Mutating a nanobody against a bacterial tyrosine phosphatase domain protein

The target was a tyrosine specific protein phosphatases domain-containing protein from Alphaproteobacteria.

Target sequence: MTTLWERVLKLDAVHNFRDYGGWRAADGARVATGRLFRSAHHAHATEGDVERIGRLGILTVTDLRHPEEQREEPSAWIGKLAFGVIEEPEEDQGVKGEAPHIAAFRNSDFSPQSMRAFMITHYGEMPYDPRHVAMFRRYFDALASQDGGILIHCAAGKDRTGILAALTHHVLGVHSDDALEDYLLSNEAGNIAKRLPRLRRNMEKRYNRVIAEEAMHALLTVEEAYIARCWAALGEKSGSVDAYLTDMLGVDEGKRRLIREKLLS

Starting nanobody, numbered sequentially along the chain: QVQLQESGGGLVQAGGSLRLSCAASGNTSSINYMGWYRQAPGKEREFVAGIYGDVPFYADSVKGRFTISRDNAKNTVYLQMNSLKPEDTAVYYCAAFRVLKDYLYWGQGTQVTVSS

The predicted pose of the binder on its target:
Amino acid sequence: MTTLWERVLKLDAVHNFRDYGGWRAADGARVATGRLFRSAHHAHATEGDVERIGRLGILTVTDLRHPEEQREEPSAWIGKLAFGVIEEPEEDQGVKGEAPHIAAFRNSDFSPQSMRAFMITHYGEMPYDPRHVAMFRRYFDALASQDGGILIHCAAGKDRTGILAALTHHVLGVHSDDALEDYLLSNEAGNIAKRLPRLRRNMEKRYNRVIAEEAMHALLTVEEAYIARCWAALGEKSGSVDAYLTDMLGVDEGKRRLIREKLLS
Amino acid sequence: QVQLQESGGGLVQAGGSLRLSCAASGNTSSINYMGWYRQAPGKEREFVAGIYGDVPFYADSVKGRFTISRDNAKNTVYLQMNSLKPEDTAVYYCAAFRVLKDYLYWGQGTQVTVSS
Repeated sequence: MTTLWERVLKLDAVHNFRDYGGWRAADGARVATGRLFRSAHHAHATEGDVERIGRLGILTVTDLRHPEEQREEPSAWIGKLAFGVIEEPEEDQGVKGEAPHIAAFRNSDFSPQSMRAFMITHYGEMPYDPRHVAMFRRYFDALASQDGGILIHCAAGKDRTGILAALTHHVLGVHSDDALEDYLLSNEAGNIAKRLPRLRRNMEKRYNRVIAEEAMHALLTVEEAYIARCWAALGEKSGSVDAYLTDMLGVDEGKRRLIREKLLS
Repeated sequence: QVQLQESGGGLVQAGGSLRLSCAASGNTSSINYMGWYRQAPGKEREFVAGIYGDVPFYADSVKGRFTISRDNAKNTVYLQMNSLKPEDTAVYYCAAFRVLKDYLYWGQGTQVTVSS
């Protein structure tokens, strides 16, 4: 069995970059490696990082970030690597100029408890946000139709990306304990200690507040309870994960079978 | 298979308290999340509170008034509801599943009525 550390590609300035294939699936099958990549954003990717990413056989990048995030931190590979790009459609733009989590933080006391409460609420909402639904639909269409690699990312590669990776694992028949293990790897692969001081300063400046290190740490980690809240929302609103995939994402049994044929060996 | 049995519902005046219980029986090792949901007449079912292991989380509308807790020895979760409002009137449902698993178990519901 591949160890968790062997999945991580140690890039210079792109954090949380890893292969989310290679897990065992149902009926003795295994998810292909070299096909499913996830990461944090690429705004600070070095020339060496861009070269390494360019060698992975990736055809399509799914950028799950809000347009404000994309404008503030554009990916360094633009103009250097040729990818198909899945990103938020123009007509589905949300509140003008601002990502929803930024608006929510204006009224926060920035305690660790408030950060965890925000994360719980957010995970219950993310799979039904029309922006995410639109991008998730296109992502699964790409998985069903292409033979090369795909890369999914958001800002930190842990939350929006983690949900999509877990949905992909579900479609592929990866055991729930293994899918959870891959989700939690963001706490080790996310390079939190190195990133925390700069992110803390940026948030303190943006919100004109003093923010404790413990609150920043709570915001930068993932917990089992977060993805559990997401799964609860899928059951509550759609009846099952398969119903969510079919009814919200257009990933019916036929499409799930095509995806398994392309990615299981 | 898991069966969930709610109890503790009833009629209470605004400002009062109730404690709901949900006992899980059957193959309880197959679940690690339990939660409370509610549905008022003419409304969609909404999340109230959940607990994963010993980590609780709450909907904003009940935060500070409701407390979820778990007795692992009895496979039972509790919802302590304080400072009840007429808006809290609903059928309260217990639900359970194993995280990232496609199983979801529901109880039959228990009515909570808060009179003004």

All structures and changes in binding described here were predicted, not measured.

The first design carried F97L in the binder's CDR3, where phenylalanine lay against target W231 and A232. If tested, it should come out ahead of the starting nanobody. Leucine kept those contacts, while binder K101 reached target S176 and binder D102 gained a backbone hydrogen bond with target V241. A smaller hydrophobic side chain may have let the loop settle closer. This design became the incumbent, the best so far and the base for further mutations.

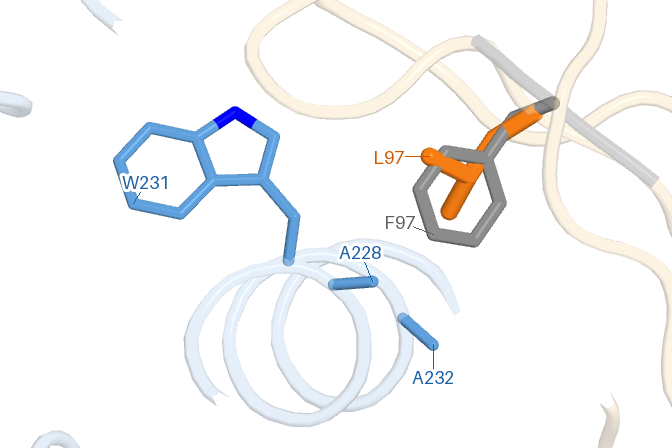
F97L beside target A228, W231 and A232, with the old side chain gray, the new one orange and target residues blue. Dashes in these pictures mark polar contacts in a single prediction; some don't hold up in repeat predictions, and the text doesn't count them.

V55I changed a CDR2 valine that rested on target A225. It was predicted to destabilize the complex relative to the incumbent. Isoleucine only grazed target E223, and despite gains elsewhere, binder F47 and V99 lost contact with target R229 and I227, respectively. The extra bulk apparently found no useful seat in this setting.

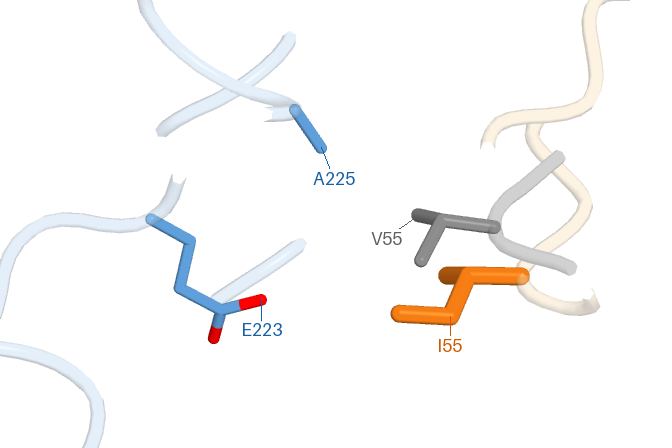
V55I with target E223 and A225.

Y33E+V55I paired that substitution with one in CDR1, where tyrosine covered target A232. This variant was expected to bind far worse than the incumbent. No reliable pose emerged, so contacts could not apportion the loss between the mutations.

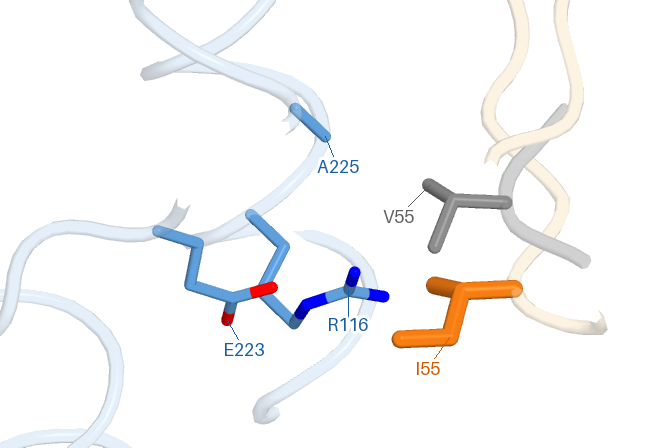
V55I with target R116, E223 and A225.

V55M put a longer, flexible side chain in place of the valine on target A225. Predicted affinity weakened. Methionine reached target R116 and I120, but the salt bridge from binder R98 to target D177 disappeared, as did binder F47's backbone hydrogen bond to target E236. The new packing may have come at the cost of the fit elsewhere.

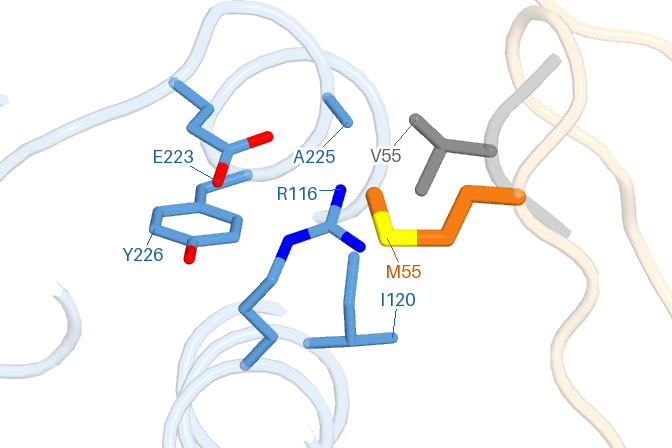
V55M with target R116, I120, E223, A225 and Y226.

Y33E alone replaced the ring over target A232 with a carboxylate. Judged against the incumbent, it greatly diminished predicted binding. Again there was no trustworthy pose. Glutamate is a poor partner for an alanine methyl group, and nearby target E236 might also repel it.

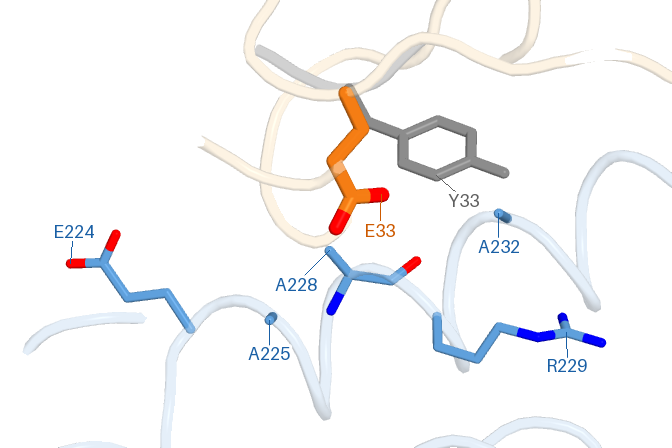
Y33E laid onto the earlier design's pose, with target E224, A225, A228, R229 and A232.

D102L altered a CDR3 aspartate that touched target H170 and hydrogen-bonded to the backbone of target V241 and D242, close to the like charge of D242. Introduced into this binder, it was a large setback for predicted binding. The complex could not be modelled with confidence. Leucine's side chain cannot accept hydrogen bonds, which probably mattered more than any relief from charge repulsion.

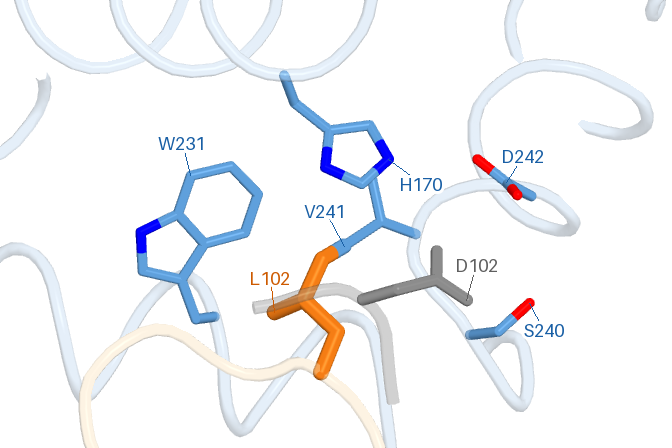
D102L with target H170, W231, S240, V241 and D242.

Y52S shortened a CDR2 tyrosine that hydrogen-bonded to target E224 and lay across E224, A225 and A228. If tested, it should come out far ahead of the incumbent. Serine touched target A225 and hydrogen-bonded to its backbone, while binder N32 took over the bond to target E224 and the packing on E224 and A228. Removing the ring seemingly let CDR1 and CDR2 fit the helix more snugly, although binder F47 lost its contacts. The new incumbent carried F97L+Y52S.

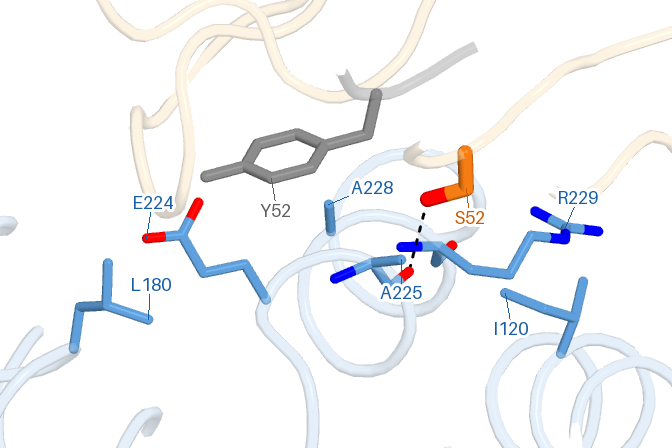
Y52S with target I120, L180, E224, A225, A228 and R229.

Y33E was then made in this background, where the tyrosine still sat on target A232. It was predicted to destabilize the complex severely, and gave no dependable pose. Reshaping CDR2 had evidently not made this position tolerant of an acid.

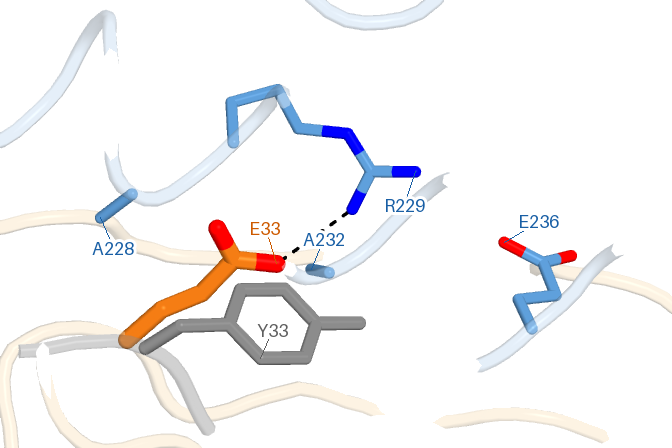
Y33E with target A228, R229, A232 and E236.

V55I+V99L enlarged two valines: binder V55, now against target I120, and V99 in CDR3, against target L180. For this variant, the interface was expected to bind better. I55 spread across target R116, I120 and Y226, while L99 touched target D177 and binder L100 left target S176. Y52S may have repositioned residue 55 so that isoleucine now fitted, but neither mutation was tried alone in this background, so the credit cannot be divided. Both joined the incumbent.

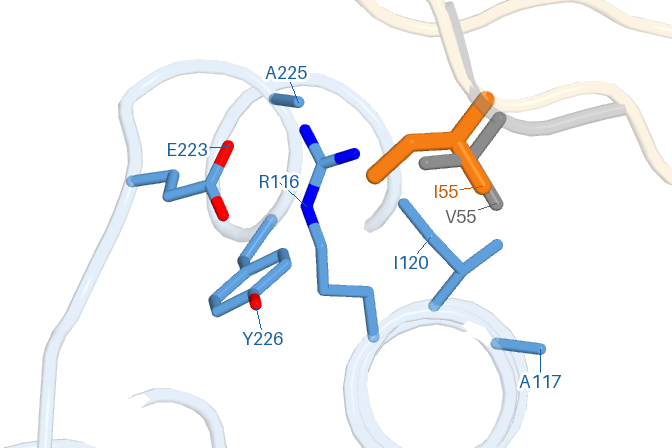
V55I with target R116, A117, I120, E223, A225 and Y226.

D102F put an aromatic ring in place of the aspartate that touched target H170 and D242 and bonded to the backbone of target V241 and D242. Predicted affinity fell sharply. Phenylalanine packed against target H170, S176, W231 and V241, but the position's hydrogen bonds vanished, along with binder L100's backbone bond to target W231. Added packing apparently could not replace a polar anchor.

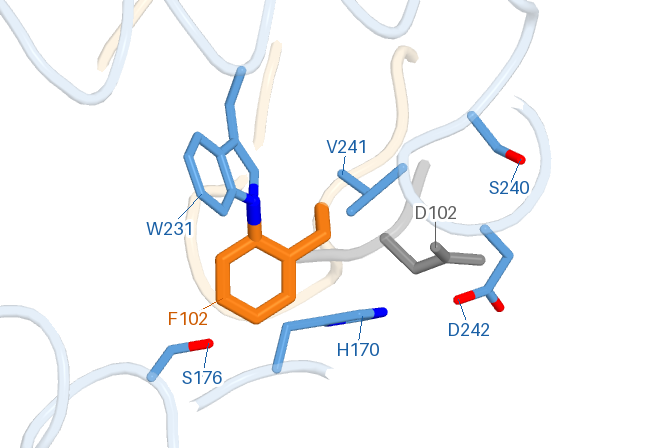
D102F with target H170, S176, W231, S240, V241 and D242.

F57Y+D102A added a hydroxyl to the CDR2 ring lying on target I120 and R229, and trimmed the aspartate bonded to target V241 and D242. Against the incumbent, the pair conferred much poorer predicted binding. Y57 kept its packing and gained a hydrogen bond to target R229, whereas A102 retained only its backbone bond with target V241. Loss of the carboxylate is the likelier cause, given the other substitutions at 102, though neither mutation was isolated.

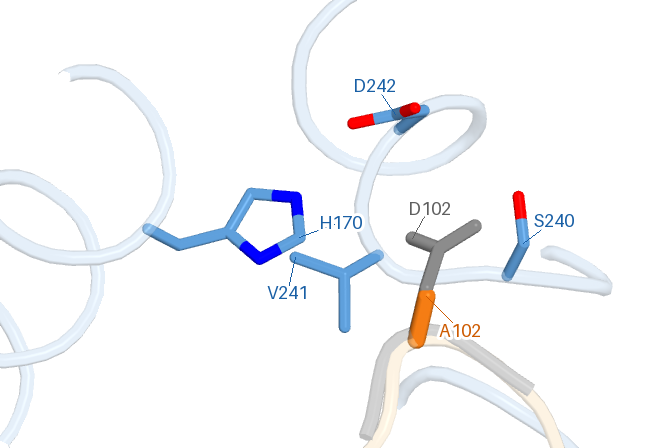
D102A with target H170, S240, V241 and D242.

F57Y+L97E combined the same change over target I120 and R229 with replacement of the leucine on target A228 and W231. The pair was a major setback for computed binding. The nanobody adopted a different pose, with E97 forming salt bridges to target R52 and R55, and Y57 bonding to the backbone of target G54. A charge at the hydrophobic contact may have disfavored the original site, although F57Y could have contributed.

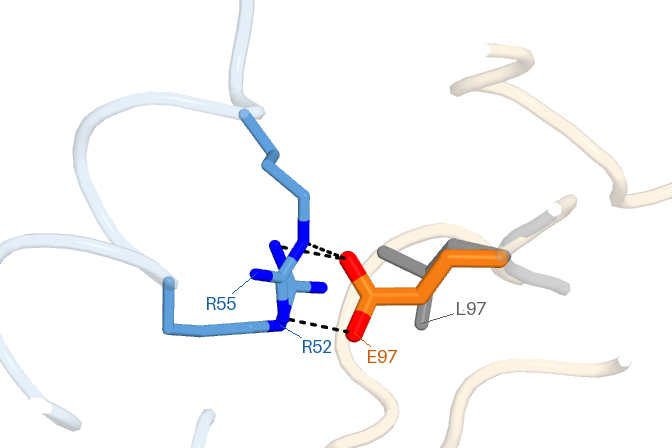
L97E with target R52 and R55, the old binder laid onto the new pose.

Y33W enlarged the ring over target A232. If tested, it should fall far behind the incumbent. Tryptophan kept A232 and added target R229, and binder F57 reached target T121. These contacts do not explain the loss. Since glutamate also fared badly, the position may need tyrosine's particular size and chemistry.

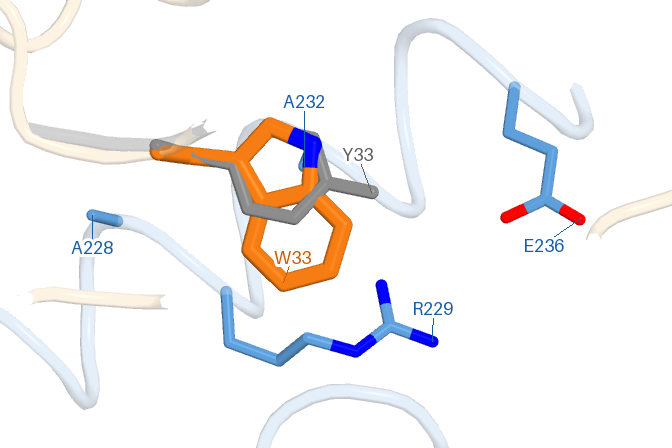
Y33W with target A228, R229, A232 and E236.

D54W replaced a CDR2 aspartate that formed a salt bridge with target R116. The predicted outcome was a strongly destabilized complex. Tryptophan made no lasting target contact, so the binder seems to have surrendered a charge pair for little in return.

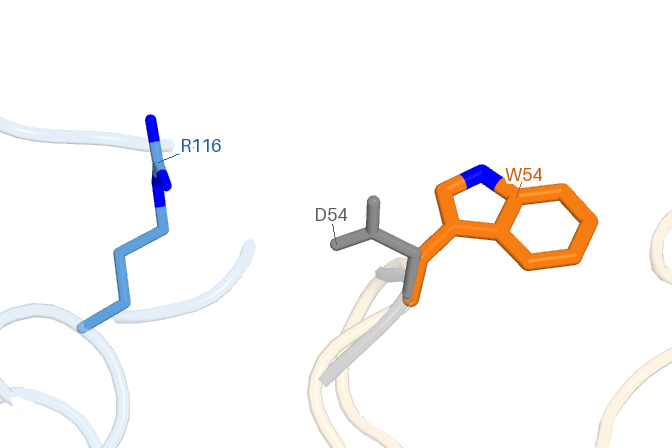
D54W with target R116.

D54R+L99N reversed the charge facing target R116 and put an amide in place of the leucine on target D177. This variant was predicted to bind far worse. R54 found no stable partner, N99 made a backbone hydrogen bond to target S176, and binder I55 lost target Y226. As with tryptophan, the missing salt bridge is a plausible cause, perhaps compounded by repulsion between arginines, but L99N's share is unknown.

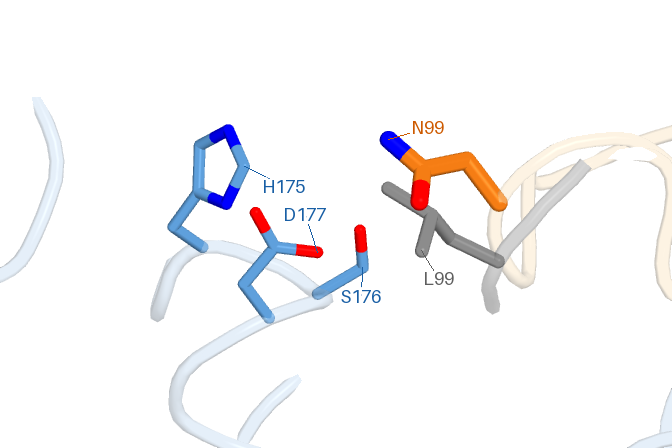
L99N with target H175, S176 and D177.

The best design overall was F97L+Y52S+V55I+V99L, with a confidently modelled interface and far better predicted binding than the start.

Final sequence: QVQLQESGGGLVQAGGSLRLSCAASGNTSSINYMGWYRQAPGKEREFVAGISGDIPFYADSVKGRFTISRDNAKNTVYLQMNSLKPEDTAVYYCAALRLLKDYLYWGQGTQVTVSS

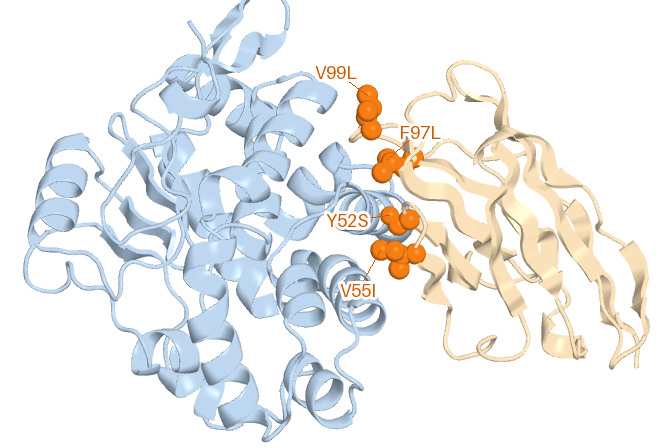
The whole final complex, with the target pale blue, the binder pale orange and side chains that differ from the start as orange spheres.

The predictions favor a binder that fits closely along the target helix from E224 to E236. On the binder, that means tyrosine at 33 over target A232, leucine at 97 against target A228 and W231, and a small serine at 52, leaving room for N32 to reach target E224. Binder I55 and F57 cover the patch around target I120, though isoleucine was favored only alongside S52 and L99. Binder L100, never varied, fills the hydrophobic surface of target A179, L180, I227 and W231.

They also favor keeping two binder aspartates: D54 opposite target R116, and D102 against the backbone of target V241 and D242. They argue against removing either carboxylate, placing glutamate or tryptophan at 33, and probably introducing a charge at 97. Extra bulk at the expense of these polar anchors was consistently disfavored, even when it added contacts.